# Fitting a nanobody to a helix-turn-helix regulator

How does a protein grip a surface scattered with charges? Charged side chains are comfortable in water, so a binder that covers them has to replace the hydrogen bonds it takes away. That is the problem posed by this site on a helix-turn-helix transcriptional regulator from Pseudomonadota, where glutamates and basic residues lie among small nonpolar patches.

Target sequence: MTKIPLPGSPVRGSKSGAPVMALLDLLGRRWAMGVLWTLCEGGPATFRVLQERCESISPAVLNSRLKELREAKLVERTAEGYAATKLGHELFGHLEPLGAWAKVWGKALDSNI

Starting nanobody (VHH): QVQLQESGGGLVQAGDSLRLSCAASGRIDSDDLVGWFRQAPGKEREFVAASSDFSYSRDSVKGRFTISRNNAKNTVYLQMNSLKPEDTAVYYCVAQLKERGSSGRPIITRTYWGQGTQVTVSS

Here is the predicted structure of the unmutated complex.
């Protein structure tokens, strides 16, 4: 049974398990966001295709992230491999604007004189 | 085996509108995920919009593109307004459909893709 951060349980940054902190604890794991993003942006993929798109990810890490994302109901196994669920796509709809904001933030950091 | 058939693509001028349709040969339930991806020449396929019991679009097309569906007709639509040359691509319909047993319990999710319809937006 893969153990994931759960709302209402202690997680990084929240003893009470605030839902957003549980979500960030999950997504902050190595490649977790990248795997979800790849499936949402590029569509369903096999394990091999995910490995290729996440160039430095080991098979063990990819397998662990997929189990965790499936337990979190953000990814599901399909006959063809893996796909983001409707919940995963909904989350991506929030993450994509955040990614755009992060580019603005990165430029602001680069204004160091 | 469900087949998806896109229609409504074509050549238009910047600022024009198009409505893409995707007819499924099988049932689309309200909780099934259907959507649109597109692929421009020399680029990777990219997400455009999705619908299930909710709808959303990627940021670059929000306010311009609207996904909708008619479950009684097993049809998904993409209304594309204020088209720009950078919207030029092959648009693919996609469905993630739950295959269910006689009890109604889901057995597996299968992904189906249409053949694509070309949208070309001239400046």
């Amino acid at each position: 049974m893969t153990k994931i951060p759960l709302p209402g349980s202690p997680v990084r940054g929240s003893k009470s398990g605030a839902p957003v902190m549980a979500l960030l604890d999950l997504l902050g794991r190595r490649w977790a966001m990248g795997v979800l993003w790849t499936l949402c942006e590029g569509g369903p993929a096999t394990f091999r295709v995910l490995q290729e798109r996440c160039e430095s990810i080991s098979p063990a890490v990819l397998n662990s992230r997929l189990k965790e994302l499936r337990e979190a109901k953000l990814v599901e196994r399909t006959a063809e491999g893996y796909a983001a669920t409707k919940l995963g796509h909904e989350l991506f709809g929030h993450l994509e604007p955040l990614g755009a904001w992060a580019k603005v933030w990165g430029k602001a950091l680069d204004s160091n004189i | 085996q469900v087949q998806l058939q896109e229609s409504g693509g074509g050549l238009v001028q910047a600022g024009d509108s198009l409505r893409l349709s995707c007819a499924a040969s099988g049932r689309i339930d309200s909780d099934d995920l259907v959507g649109w991806f597109r692929q421009a020449p020399g680029k990777e396929r990219e997400f455009v919009a999705a619908s299930s019991d909710f709808s959303y679009s990627r940021d670059s097309v929000k306010g311009r593109f609207t996904i909708s569906r008619n479950n009684a007709k097993n049809t998904v639509y993409l209304q594309m307004n204020s088209l720009k040359p950078e919207d030029t691509a092959v648009y693919y319909c996609v469905a993630q459909l739950k295959e269910r047993g006689s009890s109604g319990r889901p057995i597996i999710t299968r992904t189906y893709w249409g053949q694509g319809t070309q949208v070309t937006v001239s400046s």

All the structures and outcomes here come from prediction, and none has been measured. Numbering runs sequentially along each chain and follows no antibody scheme. Each step makes substitutions in the binding loops (CDR1, CDR2 and CDR3) of the running best, which is initially the starting nanobody.

## CDR3 and the target's strands

Q: Binder L97, in CDR3, has no stable contact with the target. What does L97I do?

A: The ranking is essentially unchanged, so leucine stays. Isoleucine finds no partner either, although binder D53 now rests against target K86.

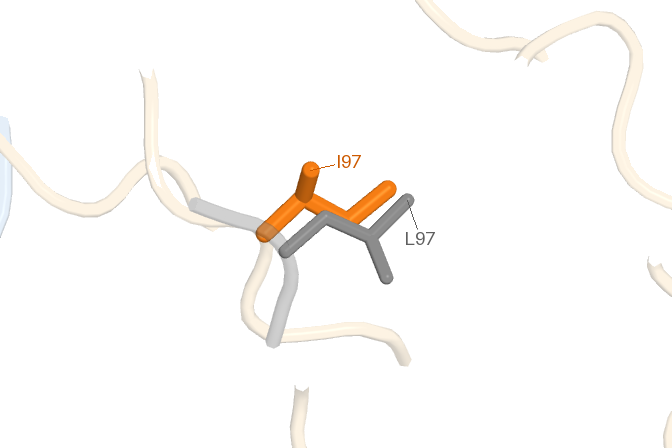
L97I is shown with the old side chain gray and the new one orange; target residues, blue in the close-ups, are too distant to appear here. These views use one predicted model apiece and draw its polar contacts as dashes; only those that persist from model to model count as bonds in the text.

Q: Binder T111 lies against target P44, and its backbone hydrogen-bonds to target E80. How does T111K fare?

A: It ranks worse and is dropped. The nanobody cannot be placed reliably on the target, leaving no contacts to explain why.

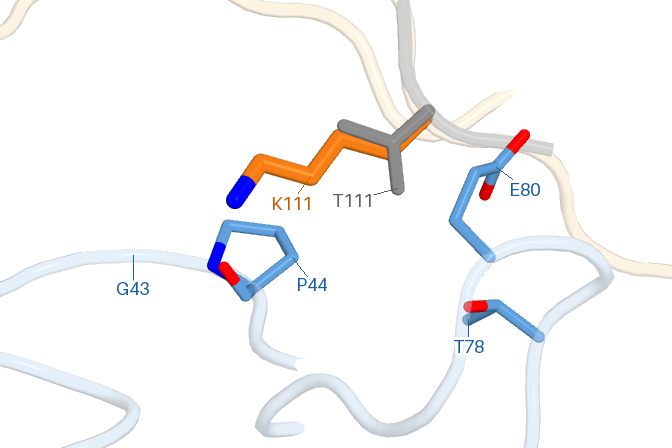
T111K is overlaid on the earlier pose, beside target G43, P44, T78 and E80.

Q: Binder R110 leans on target A79. What follows from R110N?

A: The modelled interface deteriorates, and arginine stays. No dependable pose emerges, but asparagine may be too short to supply the same packing.

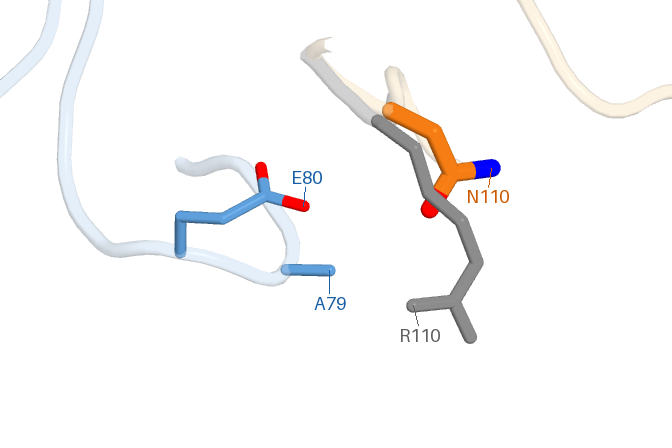
R110N is shown with target A79 and E80.

Q: Binder R58, in CDR2, forms a salt bridge with target E96. Binder T109 touches target E76 and T78, hydrogen-bonds to that glutamate and pairs backbones with target A79. What about R58Y+T109F?

A: The pair ranks worse and is discarded. Its placement is uncertain, and because both substitutions remove side chains with polar contacts, either could be responsible.

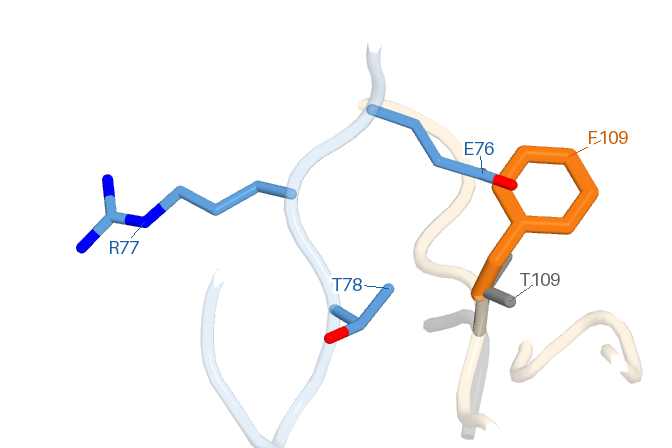
T109F is overlaid on the earlier pose, near target E76, R77 and T78.

Q: Binder I108 sits against target T78 and A79. What happens with I108Y?

A: This design ranks worse, so isoleucine remains. The prediction settles on no clear arrangement, perhaps because the larger ring fits this spot poorly.

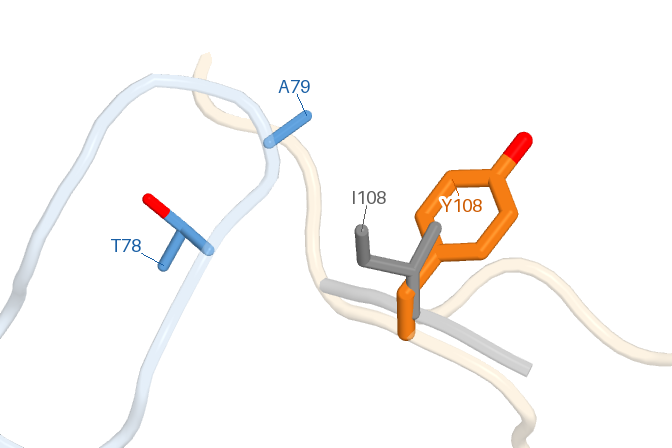
I108Y appears beside target T78 and A79.

## CDR1, CDR2 and the facing helix

Q: Binder F54 touches target E90. Binder Y56 lies against target H89 and G93, hydrogen-bonding to the histidine's side chain and backbone. How does F54Y+Y56F compare?

A: It ranks about level and is not carried forward. Binder Y54 adds a hydrogen bond to target E90, while binder F56 keeps only the packing against target H89. The gain and the losses may cancel.

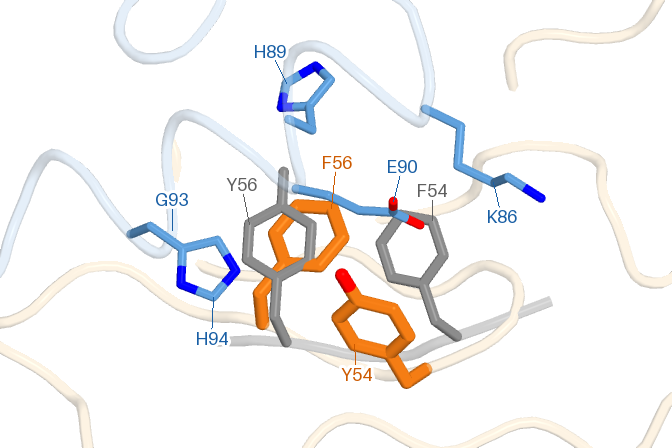
F54Y+Y56F is shown with target K86, H89, E90, G93 and H94.

Q: Binder S52 rests against target K86. What is the effect of S52P?

A: The modelled interface deteriorates, and serine is retained. There is no trustworthy pose to inspect, though proline restricts the backbone and could distort CDR2.

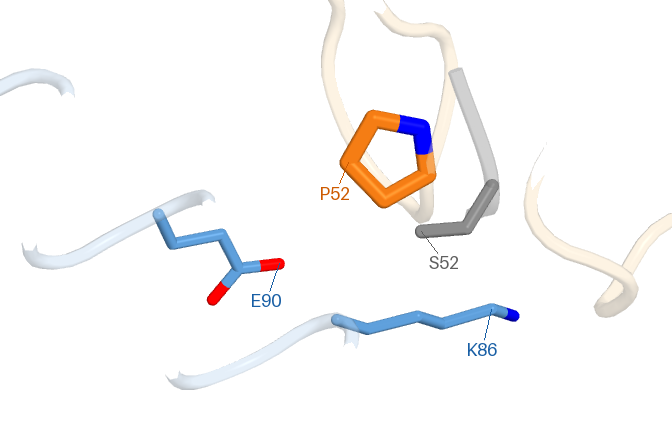
S52P appears with target K86 and E90.

Q: Binder L33, in CDR1, contacts target K86 and H89. Where does L33W rank?

A: It ranks better and becomes the running best. Tryptophan lies against target H89, plausibly giving the histidine a broader surface to rest on. Nearby, binder S52 gains a hydrogen bond to target E90, and binder D53 touches target K86 while nearing the like charge of target E90. Binder R58 loses its salt bridge to target E96.

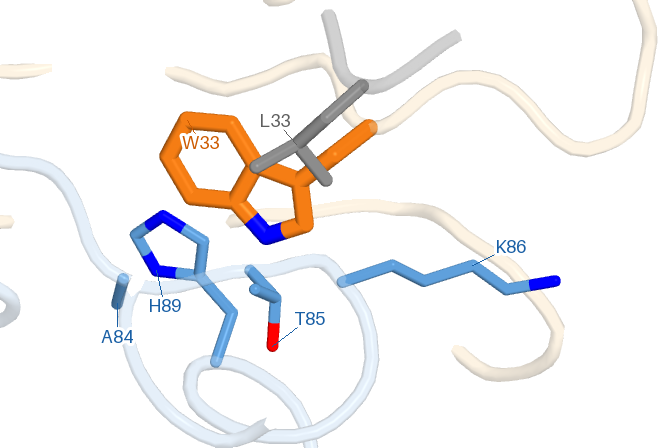
L33W is shown beside target A84, T85, K86 and H89.

## Around target E76

Q: Binder T109 hydrogen-bonds to target E76 and touches both it and target T78. What does T109S bring?

A: The design ranks worse, so threonine stays. Serine keeps the contacts with target E76 but loses target T78, suggesting that threonine's methyl group is useful here. Other contacts shift too, including the loss of a salt bridge between binder R58 and target E41.

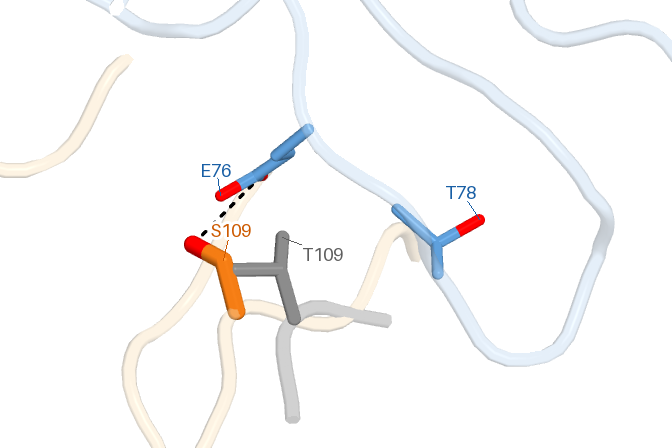
T109S appears with target E76 and T78.

Q: Binder T111 touches target P44 and now hydrogen-bonds to target E80 through both backbone and side chain. How does T111R fare?

A: The modelled interface improves, and T111R is carried forward. Arginine makes a salt bridge with target E76 and a hydrogen bond to the backbone of target A84. Its broad, charged tip probably suits this spot because it can serve both partners. Elsewhere, salt bridges form from binder D31 to target K86 and from binder E44 to target R53.

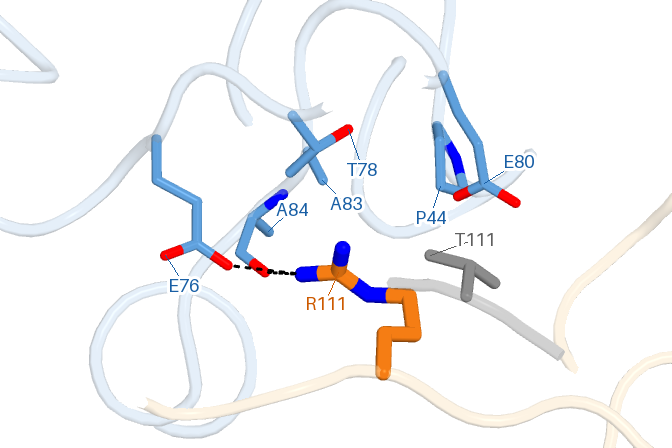
T111R is shown among target P44, E76, T78, E80, A83 and A84.

## The charged residues along the helix

Q: Binder S52 now touches target E90 and hydrogen-bonds to it. What comes of S52Y?

A: It ranks far worse and is set aside. No reliable complex is predicted. Together with the proline result, this suggests that the position favors a small side chain able to form a hydrogen bond.

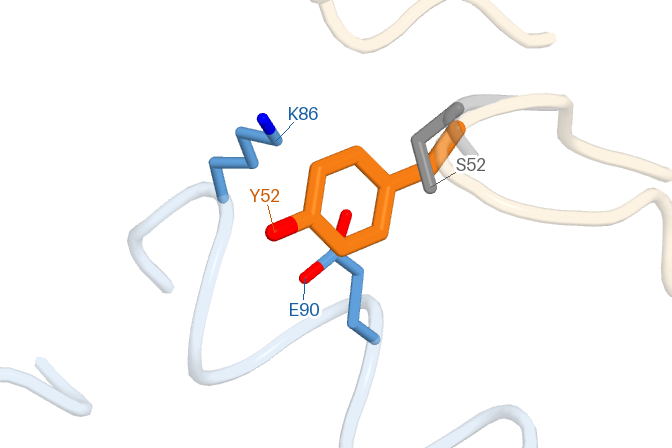
S52Y is overlaid on the earlier pose, beside target K86 and E90.

Q: Binder D31 meets target K86 with a salt bridge and a backbone hydrogen bond. What does D31W do?

A: The modelled interface deteriorates sharply, so aspartate remains. The pose is unresolved, but losing the charge pair, adding a bulky ring, or both could account for the drop.

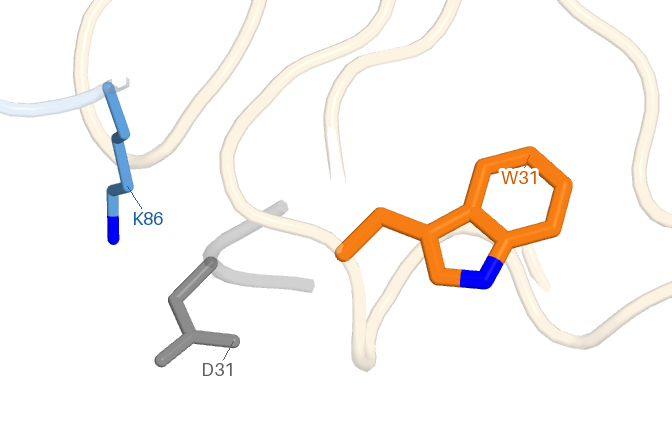
D31W is overlaid on the earlier pose, next to target K86.

Q: Binder D59 hydrogen-bonds through its backbone to target E96. How does D59S compare?

A: It ranks better and joins the running best. Serine keeps the backbone bond and adds a side-chain hydrogen bond to target E96. Replacing a negative charge beside a glutamate with a hydroxyl seems to outweigh losses elsewhere, including a salt bridge from binder K62 to that same glutamate.

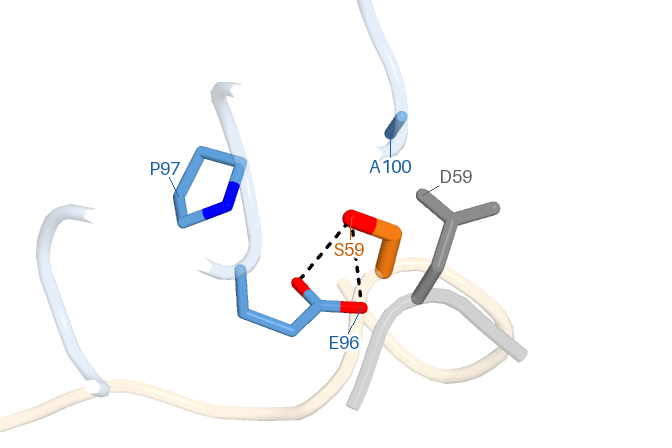
D59S appears with target E96, P97 and A100.

Q: Binder R58 forms a salt bridge with target E41, and binder S59 hydrogen-bonds to target E96. What happens with R58K+S59R?

A: The pair ranks worse, and neither is kept. Binder K58 only grazes target E41. Binder R59 gains a salt bridge to target E96 and touches target A100, but approaches the positive charge of target K103. The lost bridge or the new repulsion could each contribute.

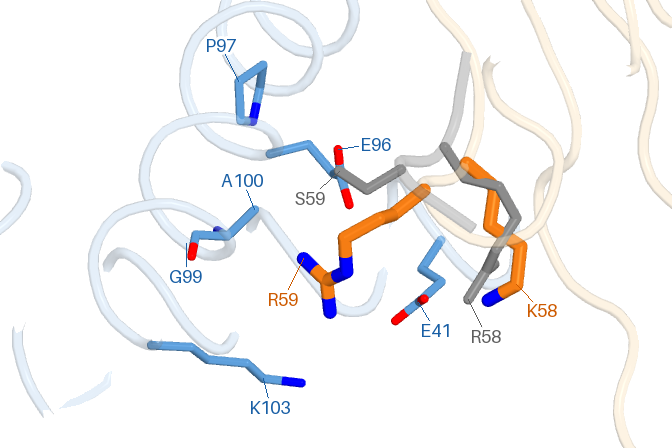
R58K+S59R is shown with target E41, E96, A100 and K103.

Q: In the running best, binder W33 lies against target K86 and H89, and binder F54 against target E90 and H94. Where does W33Q+F54Y rank?

A: Far worse, and the running best stands. The variant has no convincing placement. Since F54Y is tolerated alongside Y56F, suspicion falls on losing the tryptophan, although this step cannot separate the two substitutions.

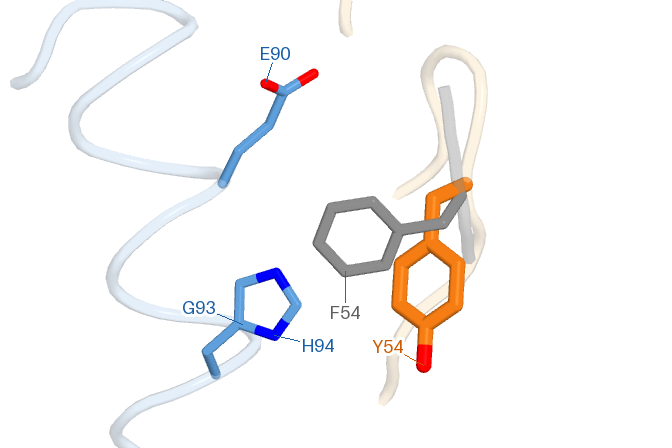
F54Y is overlaid on the earlier pose, near target E90, G93 and H94.

Q: Binder D53 forms a salt bridge with target K86 and sits near target E90, while binder K98, in CDR3, has no lasting target contact. What follows from D53S+K98E?

A: The modelled interface improves, and both are carried forward. Binder S53 hydrogen-bonds to target E90 through backbone and side chain, binder E98 finds no partner, and binder R111 gains packing against target E76. Relief of repulsion at target E90 is a plausible cause, but neither substitution is tested alone.

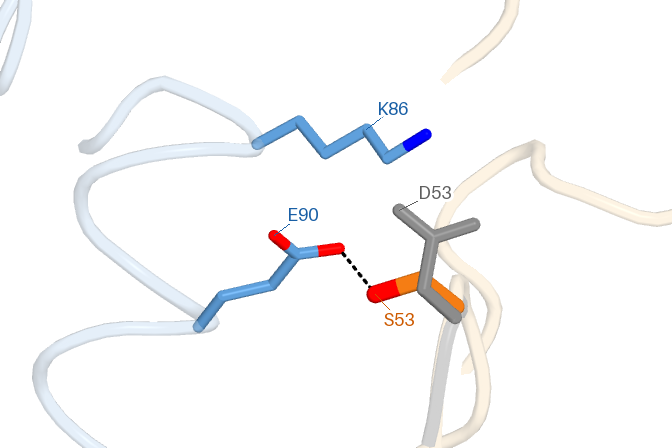
D53S appears beside target K86 and E90.

## The base of CDR3

Q: Binder R111 touches target E76 and A83, with a salt bridge to the former and a hydrogen bond to the backbone of target A84. What is the effect of R111K?

A: The design ranks far worse, so arginine stays. Lysine loses those contacts, instead touching target P44 and hydrogen-bonding to target H89. As T111K also ranks worse, the position appears to need arginine's reach and hydrogen-bonding geometry, which positive charge alone does not supply.

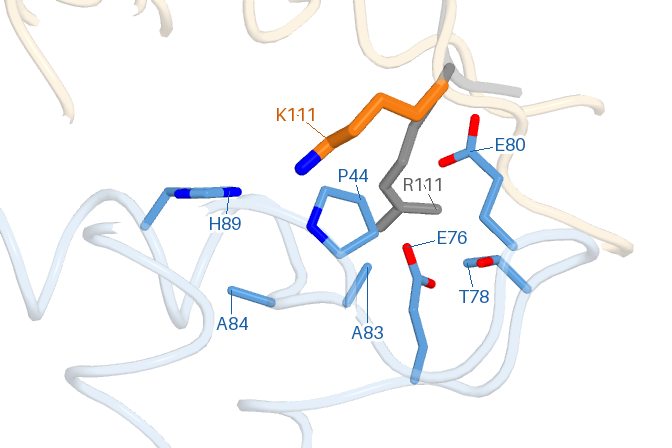
R111K is shown among target P44, E76, A83, A84 and H89.

Q: Binder L97 still makes no stable target contact. How does L97I fare in this altered background?

A: The ranking hardly moves, and leucine is kept. Isoleucine again stays clear of the target, which probably explains the lack of effect.

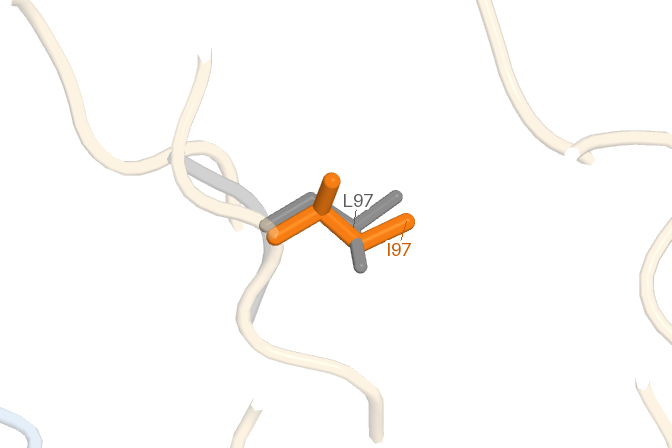
L97I is shown with no target residue close enough to draw.

## What this target wants from a binder

The best design overall carries L33W+D53S+D59S+K98E+T111R. It ranks far better than the start, and its interface is predicted with confidence.

Final sequence: QVQLQESGGGLVQAGDSLRLSCAASGRIDSDDWVGWFRQAPGKEREFVAASSSFSYSRSSVKGRFTISRNNAKNTVYLQMNSLKPEDTAVYYCVAQLEERGSSGRPIITRRYWGQGTQVTVSS

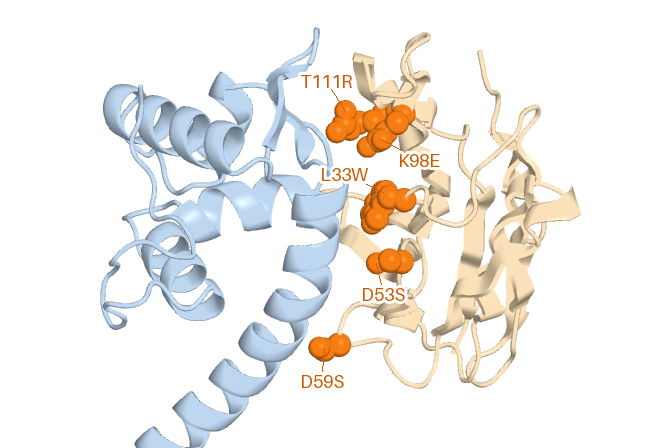
The whole final complex shows the target in pale blue and the binder in pale orange, with side chains that differ from the start as orange spheres.

Along the target's helix, the predictions favor aromatic packing interspersed with small polar side chains. Binder W33 covers target H89, binder F54 meets target E90 and H94, and binder Y56 lies over target G93. Serines at binder positions 52, 53 and 59 offer hydrogen bonds to target E90 and E96, though the evidence for binder S53 comes only together with K98E.

Around that helix, they favor well-placed charge pairs: binder R111 with target E76, binder D31 with target K86, and binder R58 with target E41. The framework also takes part, with binder F37, R45 and F47 meeting the stretch from target E41 to G43, and binder E44 pairing with target R53, although no step tests these positions.

The predictions disfavor lysine at binder position 111, proline or tyrosine at 52, and tryptophan at 31. They also argue against I108Y, T109S and R110N in the backgrounds tried, even though those positions make no steady contact in the final model. More broadly, they suggest avoiding acidic side chains next to target E90 and E96, and choosing a charged residue for its shape as well as its sign.